A minibinder against a bacterial integron gene cassette protein

A tyrosine on a loop, beside a stretch of largely hydrophobic β-strands, marked the binding site on this bacterial integron gene cassette protein. An 80-residue minibinder was modelled against it and altered step by step, each time from the best version so far, called the working design. All structures and effects on binding described here were computed, and none was measured in a laboratory.

Target sequence: MPQVLILDSTGGALTARNLKDTLETALHTIVAKELGTSDILLDPSKVGVVTIPCSMNYFEAGPTSQICIMVFAHWSQEREDNLESVRVPQIAAGVREILPEDICGGVFVRLAPGGFAKF

Starting binder sequence: YEKELKELIEAVKKKGLDDPELFEALEKAFAGEYKNPEESLQQVIKAFDDAVERHGVKNPFEILVIILEAVIKHLYGYHH

Predicted complex (target, then binder):
């Protein structure tokens, strides 16, 4: 189940401009689409999304970068094969379409290998 | 979880962020002492913000990725 963190260093501008809920809702769909695989149809409701205020901008995507979108998901070969070339750019493009031009940021995707089974 | 928490703390110290208040937040998150996973993440990130402000580390994003990967893995686990 992917987990998305929106690290918001806009000083509350996402909420004040009524963008927070729209962005969170869209990321459920965007991430489910872009991390889906041929074997797993990923339901948007299976993507966790939370916005967390930050006092510092940890991710420099440009001179006015204000948000960092971090996606943590389970590793698979199909996801890894085109992560940097397709999936990450497509997530970023989807976010860009939602946010006004004066709000900039970046997308980081981390795939974590492994599994756990109770026996 | 004690092994995972200890390994995380040592990795964070090795990157130059040796901050007791940050480690307390990590311990609470791993112990399930916050209300829910969202609050755990909020408190860990707040503690991280404060620690970076106190110490001024060179590569805070790298450290943040290490922390969040471990915390999220613990809070949400794996699916079969």
């Amino acid at each position: 189940m992917p987990q998305v963190l929106i690290l918001d260093s806009t000083g509350g501008a996402l909420t004040a401009r009524n963008l927070k809920d729209t962005l969170e809702t869209a990321l459920h769909t965007i991430v489910a689409k872009e991390l889906g695989t041929s074997d797993i149809l990923l339901d948007p409701s299976k993507v966790g999304v939370v916005t967390i205020p930050c006092s510092m901008n940890y991710f420099e995507a440009g001179p006015t970068s204000q948000i960092c979108i971090m996606v943590f998901a389970h590793w698979s070969q199909e996801r890894e094969d085109n992560l940097e070339s397709v999936r990450v750019p497509q997530i970023a493009a989807g976010v860009r379409e939602i946010l006004p031009e004066d709000i900039c940021g970046g997308v980081f995707v981390r795939l974590a290998p492994g599994g756990f089974a109770k026996f | 979880y004690e092994k995972e928490l200890k390994e995380l703390i040592e990795a964070v110290k090795k990157k130059g962020l040796d901050d007791p208040e940050l480690f307390e937040a990590l311990e609470k998150a791993f112990a399930g002492e916050y209300k829910n996973p969202e609050e755990s993440l909020q408190q860990v990130i707040k503690a991280f913000d404060d620690a970076v402000e106190r110490h001024g580390v060179k590569n805070p994003f790298e450290i943040l990725v290490i922390i969040l990967e471990a915390v999220i893995k613990h809070l949400y686990g794996y699916h079969h």

The binder's third helix ran past target Val50 and Ile52 to the loop bearing that tyrosine, Tyr58, where binder Asp49 made hydrogen bonds. Its fourth helix laid Phe61, Val65, Leu68 and Ile72 across the target's Leu5, Met70, Phe72 and Phe108, while binder Glu69 formed a salt bridge with target Arg110.

The first step, Ile45→Val + His79→Pro + His80→Ser, was a predicted winner for binding. In the third helix, the smaller valine kept the contact with target Ile52 and added Cys54. In the binder's tail, His79 had only grazed target Met1, whereas proline rested against Ala73 and His74; position 80 remained loosely engaged. Proline may have steadied the tail, though no swap could be credited alone. All three entered the working design.

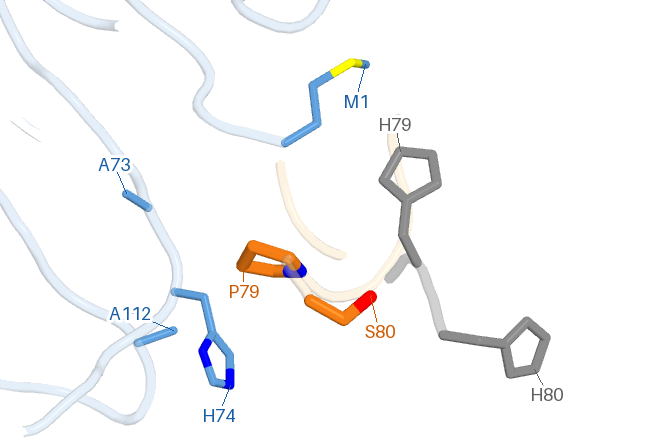
His79→Pro and His80→Ser near target Met1, Ala73 and His74, with the old binder laid onto the new pose, old side chains in gray, new ones in orange and target residues in blue. In every panel, a dashed line is a polar contact in that particular model; the text goes by what most predictions agree on, which may be fewer bonds.

The Phe48→Leu variant was expected to bind on par with the working design. Leucine leaned on target Tyr58 as phenylalanine had, suggesting that this third-helix contact did not require a second aromatic ring. The swap was not kept.

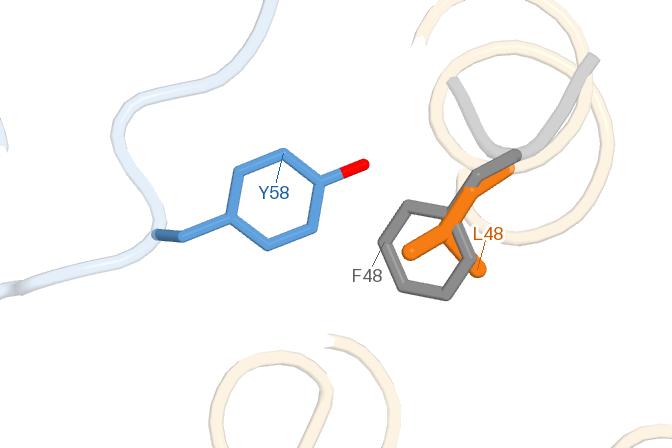
Phe48→Leu beside target Tyr58.

With Leu68→Phe + Ile72→Trp + Ser80→Thr in place, the binder was predicted to bind far worse. Phenylalanine retained target Leu5 and Phe72 but lost Met70. Tryptophan gave up target Leu5 and extended to Ala73 and Ala112, and threonine found no stable partner. Two larger rings on neighbouring helical turns may have fitted poorly against the strands, although their effects were not separated. The set was dropped.

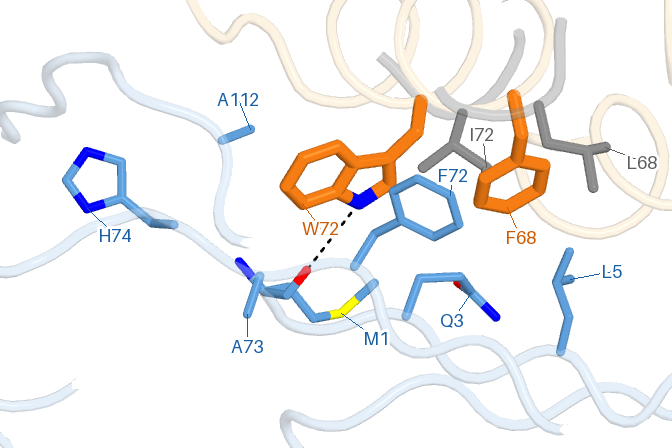
Leu68→Phe and Ile72→Trp among target Gln3, Leu5, Phe72, Ala73 and Ala112.

Within the binder, Phe61→Leu + Tyr76→His + Tyr78→Gln decreased the computed affinity. Leucine still met target Tyr58 and Phe59 but no longer reached Cys68, Met70 or Phe108 on the strands. Histidine only brushed target Gln3, where tyrosine had rested, and glutamine lost a faint touch on Pro113. The binder also shifted on the target. Thinner packing at both ends of the fourth helix was a plausible cause, and none of the swaps was retained.

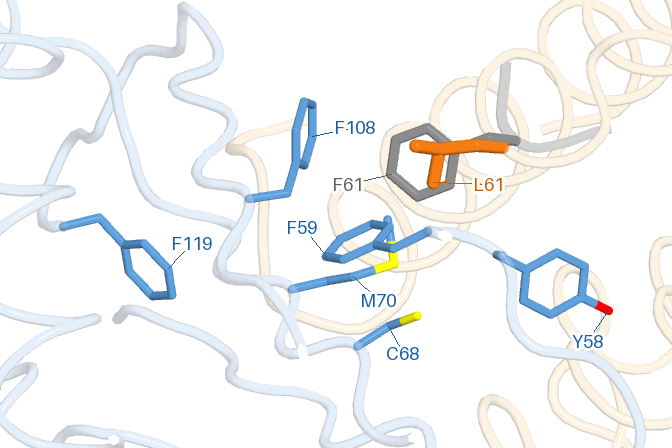
Phe61→Leu with target Tyr58, Phe59, Cys68, Met70 and Phe108.

For Gln42→Glu, predicted binding was steady. Glutamine had skimmed target Thr51 and Ile52 from the third helix, while glutamate settled against Ile52 and Pro53. Binder Tyr78 also gained hydrogen bonds to the target backbone. The contacts did not explain why these gains brought no benefit, and Gln42 stayed.

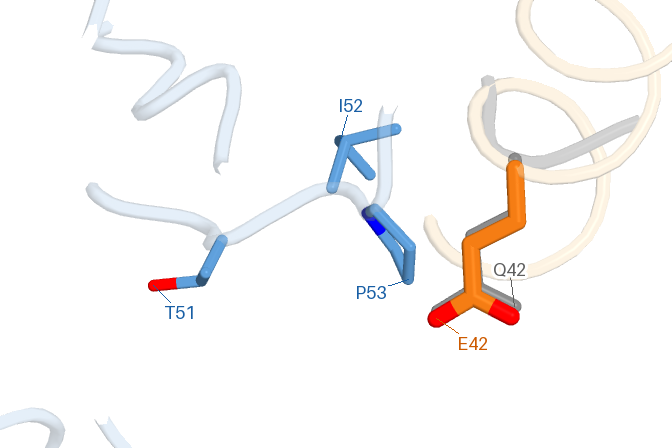
Gln42→Glu alongside target Thr51, Ile52 and Pro53.

Phe48→Thr + Phe61→Leu + Glu69→Asp counted as neutral for modelled binding. Threonine scarcely reached target Tyr58, and leucine kept only target Phe59 from the ring's former partners. Aspartate lost the contact with target Phe72 but preserved the salt bridge to Arg110. The set was not adopted, but it showed that leucine at 61 could be tolerated, so the earlier decline could not simply be assigned to that swap.

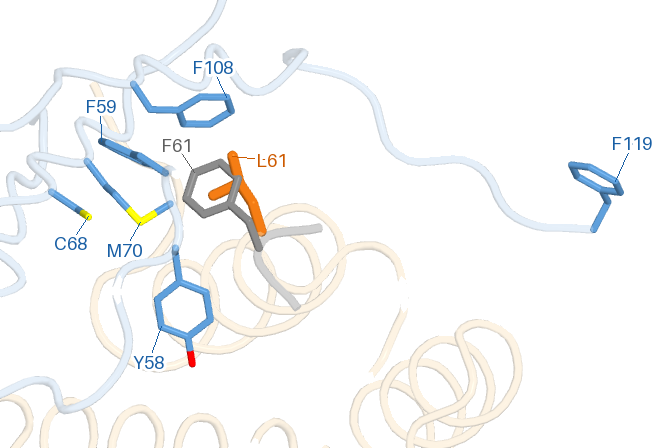
Phe61→Leu shown against target Tyr58, Phe59, Met70 and Phe108.

The Gln42→Asn + Phe61→Met + Tyr76→Leu variant was predicted to match the working design. Asparagine, like glutamine, hovered near target Thr51 and Ile52, and leucine took over the contact with Gln3. Methionine, long and flexible, reached the same target residues as phenylalanine, from Tyr58 across to Phe108. These replacements seemed to do much the same jobs, and the working design stood.

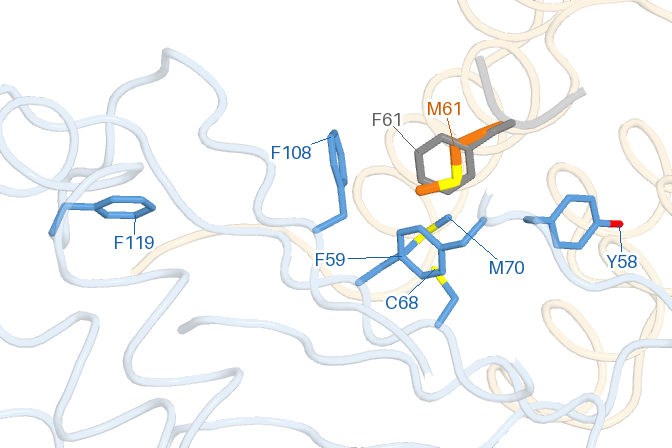
Phe61→Met among target Tyr58, Phe59, Cys68, Met70 and Phe108.

With Val65→Arg in place, the binder was expected to bind worse. Arginine touched target Met70 and Phe108 just as valine had, but nearby binder Leu68 left target Met70 and Phe72 for Leu7. A long, charged side chain probably suited this hydrophobic patch poorly and disturbed its neighbour. Valine was retained.

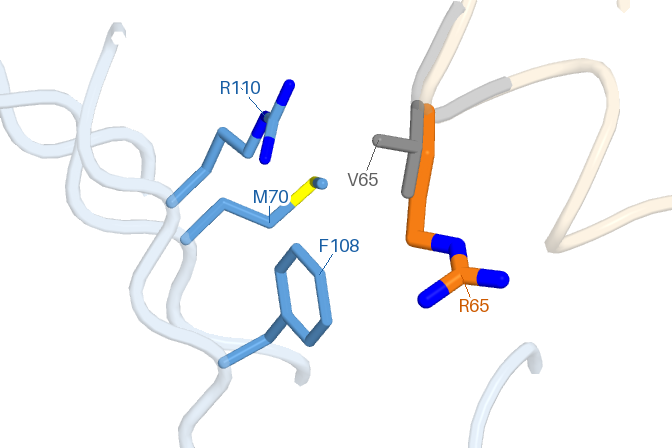
Val65→Arg near target Met70, Phe108 and Arg110.

The Ile72→Thr + Pro79→His change left the computed affinity about the same. The smaller threonine kept target Gln3 and Phe72 but lost Leu5, and histidine kept His74 but lost Ala73. New contacts from binder Leu64 and Leu68 to the target's strands may have compensated. The pair was set aside.

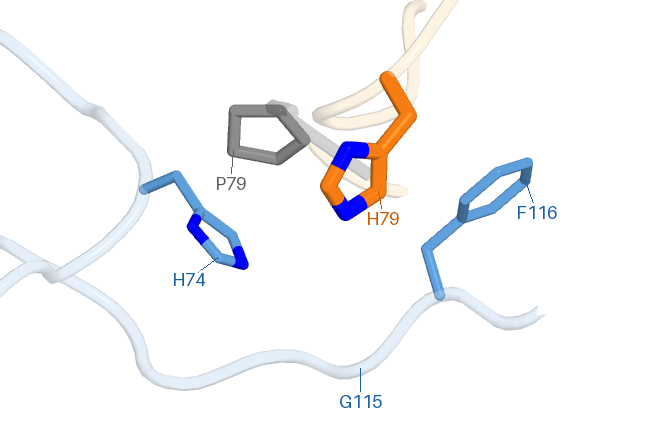
Pro79→His near target His74, Gly115 and Phe116, with the old binder laid onto the new pose.

For Asp49→Glu, predicted binding was higher. Aspartate already hydrogen-bonded to target Ser55, through both side chain and backbone, and to Tyr58. Glutamate kept those bonds, added one to the backbone of target Met56, and lay against Met56 in place of Tyr58. Its extra methylene apparently let the carboxylate engage more of the loop, where backbone amides and hydroxyls could serve as donors. Glu49 joined the working design.

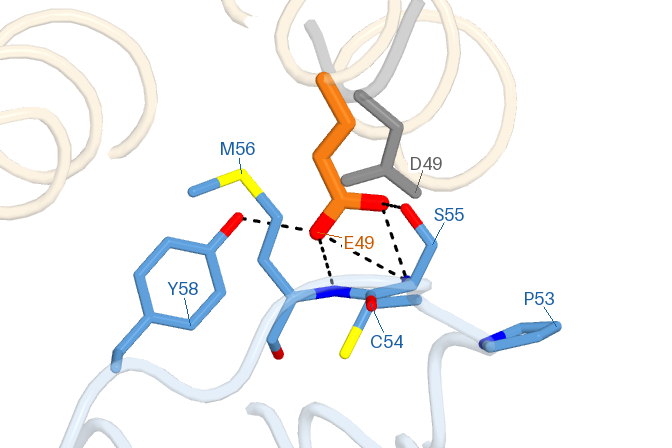
Asp49→Glu beside target Cys54, Ser55, Met56 and Tyr58.

Tyr78→Phe + Ser80→His was neutral for predicted binding. In the updated working design, binder Tyr78 lay against target His74 and Ala112 and hydrogen-bonded to the backbone of Pro113; phenylalanine gave all this up, with no evident net cost. Histidine reproduced the hydrogen bonds that serine now made to target Met1 and Arg79, probably because they relied largely on the binder's main chain. Neither swap was kept.

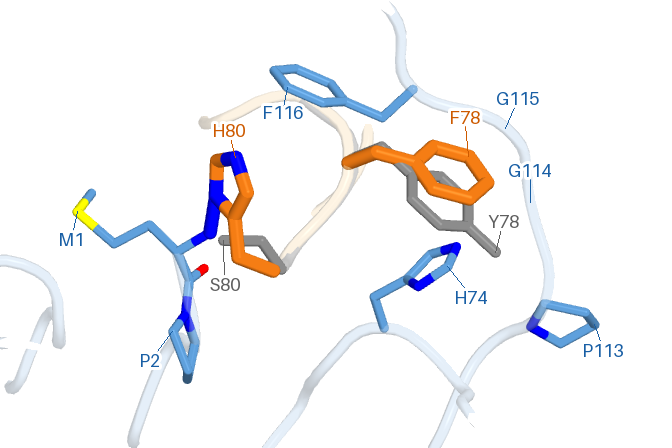
Tyr78→Phe and Ser80→His with target Met1, His74 and Pro113.

The Pro60→Ser variant was expected to bind about as well as the working design. Proline, at the start of the fourth helix, had rested on target Met56, whereas serine only grazed Tyr58. The lost contact appeared to matter little, and Pro60 remained.

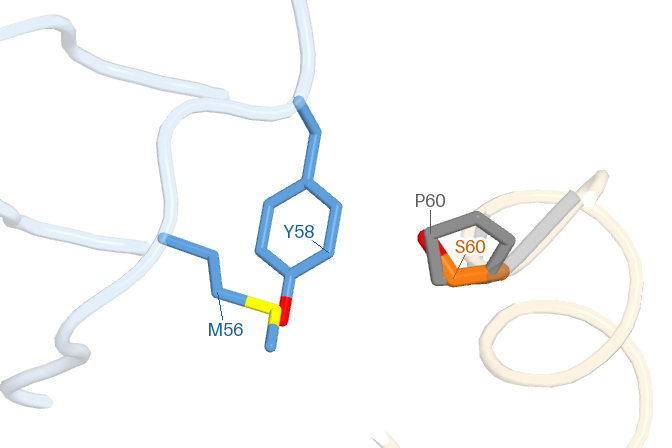
Pro60→Ser near target Met56 and Tyr58.

With Asp18→Glu in place, modelled binding was much the same. This binder loop position had no lasting contact with the target before or after, so the longer acid presumably had nothing to reach. It was not carried forward.

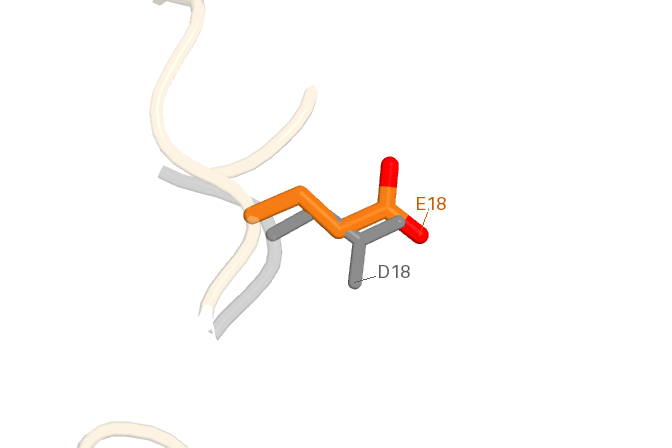
Asp18→Glu, with no target residue close enough to be drawn.

Within the binder, Glu49→Arg sharply decreased the predicted affinity. Arginine held on to target Ser55 alone, losing the hydrogen bonds to Tyr58 and to the backbone of Ser55 and Met56. Its guanidinium group donates hydrogen bonds where a carboxylate accepts them, a likely mismatch for a loop that had accommodated both aspartate and glutamate. Glu49 stayed.

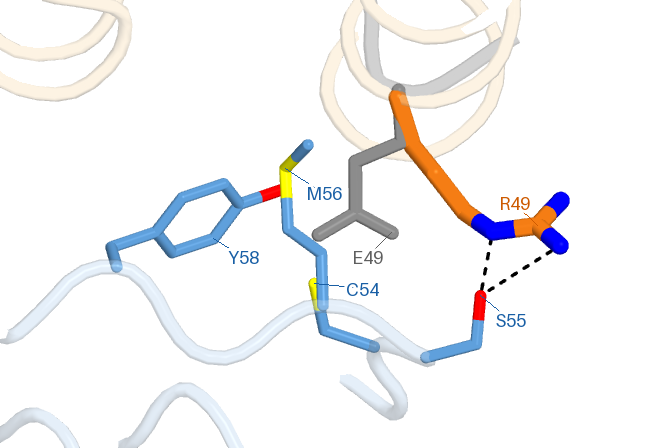
Glu49→Arg beside target Cys54, Ser55, Met56 and Tyr58.

For Ile72→Thr + Tyr78→Pro, computed binding was higher. Threonine this time kept target Leu5 and Phe72 and released Gln3. Proline surrendered the tyrosine's contacts and made no stable ones of its own, while a main-chain hydrogen bond to target His74 passed from binder Pro79 to Ser80. Consecutive prolines may have set the tail in a favourable shape, but the contacts did not clearly explain the gain, and neither swap was tested alone. Both entered the working design.

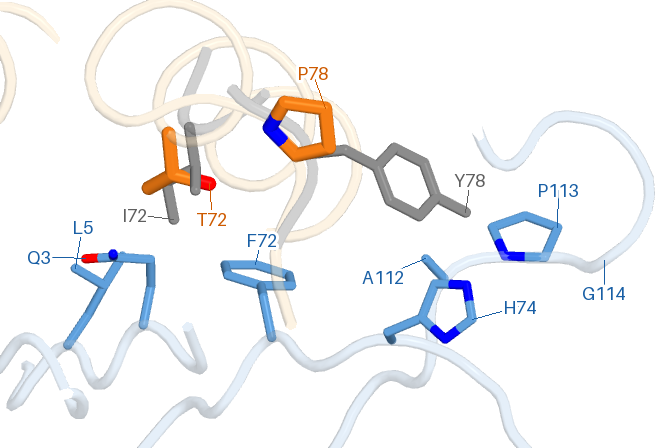
Ile72→Thr and Tyr78→Pro with target Gln3, Leu5, Phe72, His74 and Ala112.

Ser80→Gln came out neutral for predicted binding. At the binder's terminus, glutamine preserved the main-chain hydrogen bonds to target Met1, His74 and Arg79 and added a contact with Phe116. Again the backbone seemed to matter more than the side chain, and serine was retained.

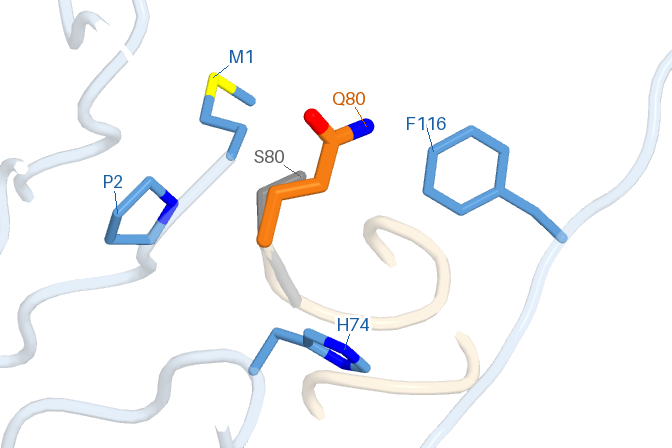
Ser80→Gln near target Met1, His74 and Phe116.

The best design overall carried Ile45→Val + Asp49→Glu + Ile72→Thr + Tyr78→Pro + His79→Pro + His80→Ser. It was predicted to bind far better than the starting binder, and its interface was modelled with confidence.

Final binder sequence: YEKELKELIEAVKKKGLDDPELFEALEKAFAGEYKNPEESLQQVVKAFEDAVERHGVKNPFEILVIILEAVTKHLYGPPS

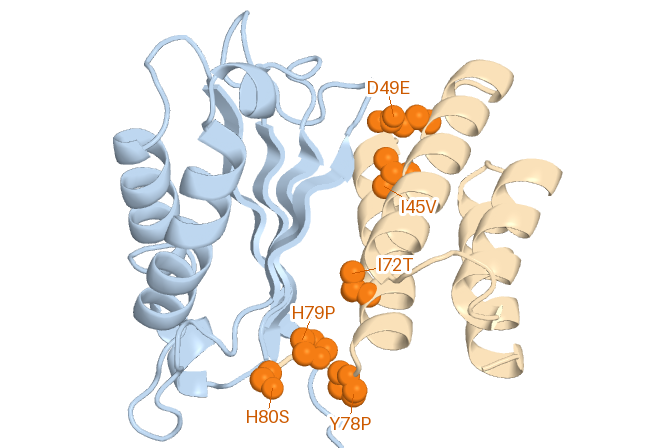
The whole final complex, with the target in pale blue, the binder in pale orange and the side chains that differ from the start as orange spheres.

Against this target, the predictions favoured an acid at binder position 49, glutamate over aspartate, to accept hydrogen bonds from the target loop holding Ser55, Met56 and Tyr58. Across the strands, the favoured design presented a hydrophobic face built from binder Phe61, Val65 and Leu68, with methionine a plausible alternative at 61. It also set binder Val45 against target Ile52 and kept an acid at 69 opposite target Arg110, although removing that charge was never tested. Binder position 72 accommodated isoleucine or threonine, and the preferred tail was Pro78, Pro79 and Ser80, bonded largely through its backbone. Positions 42, 48 and 60 tolerated the replacements tried. The predictions argued against arginine at 49 or 65 and, less specifically because the swaps came in groups, against large rings at 68 and 72 together or trimming the aromatics at 61, 76 and 78 all at once.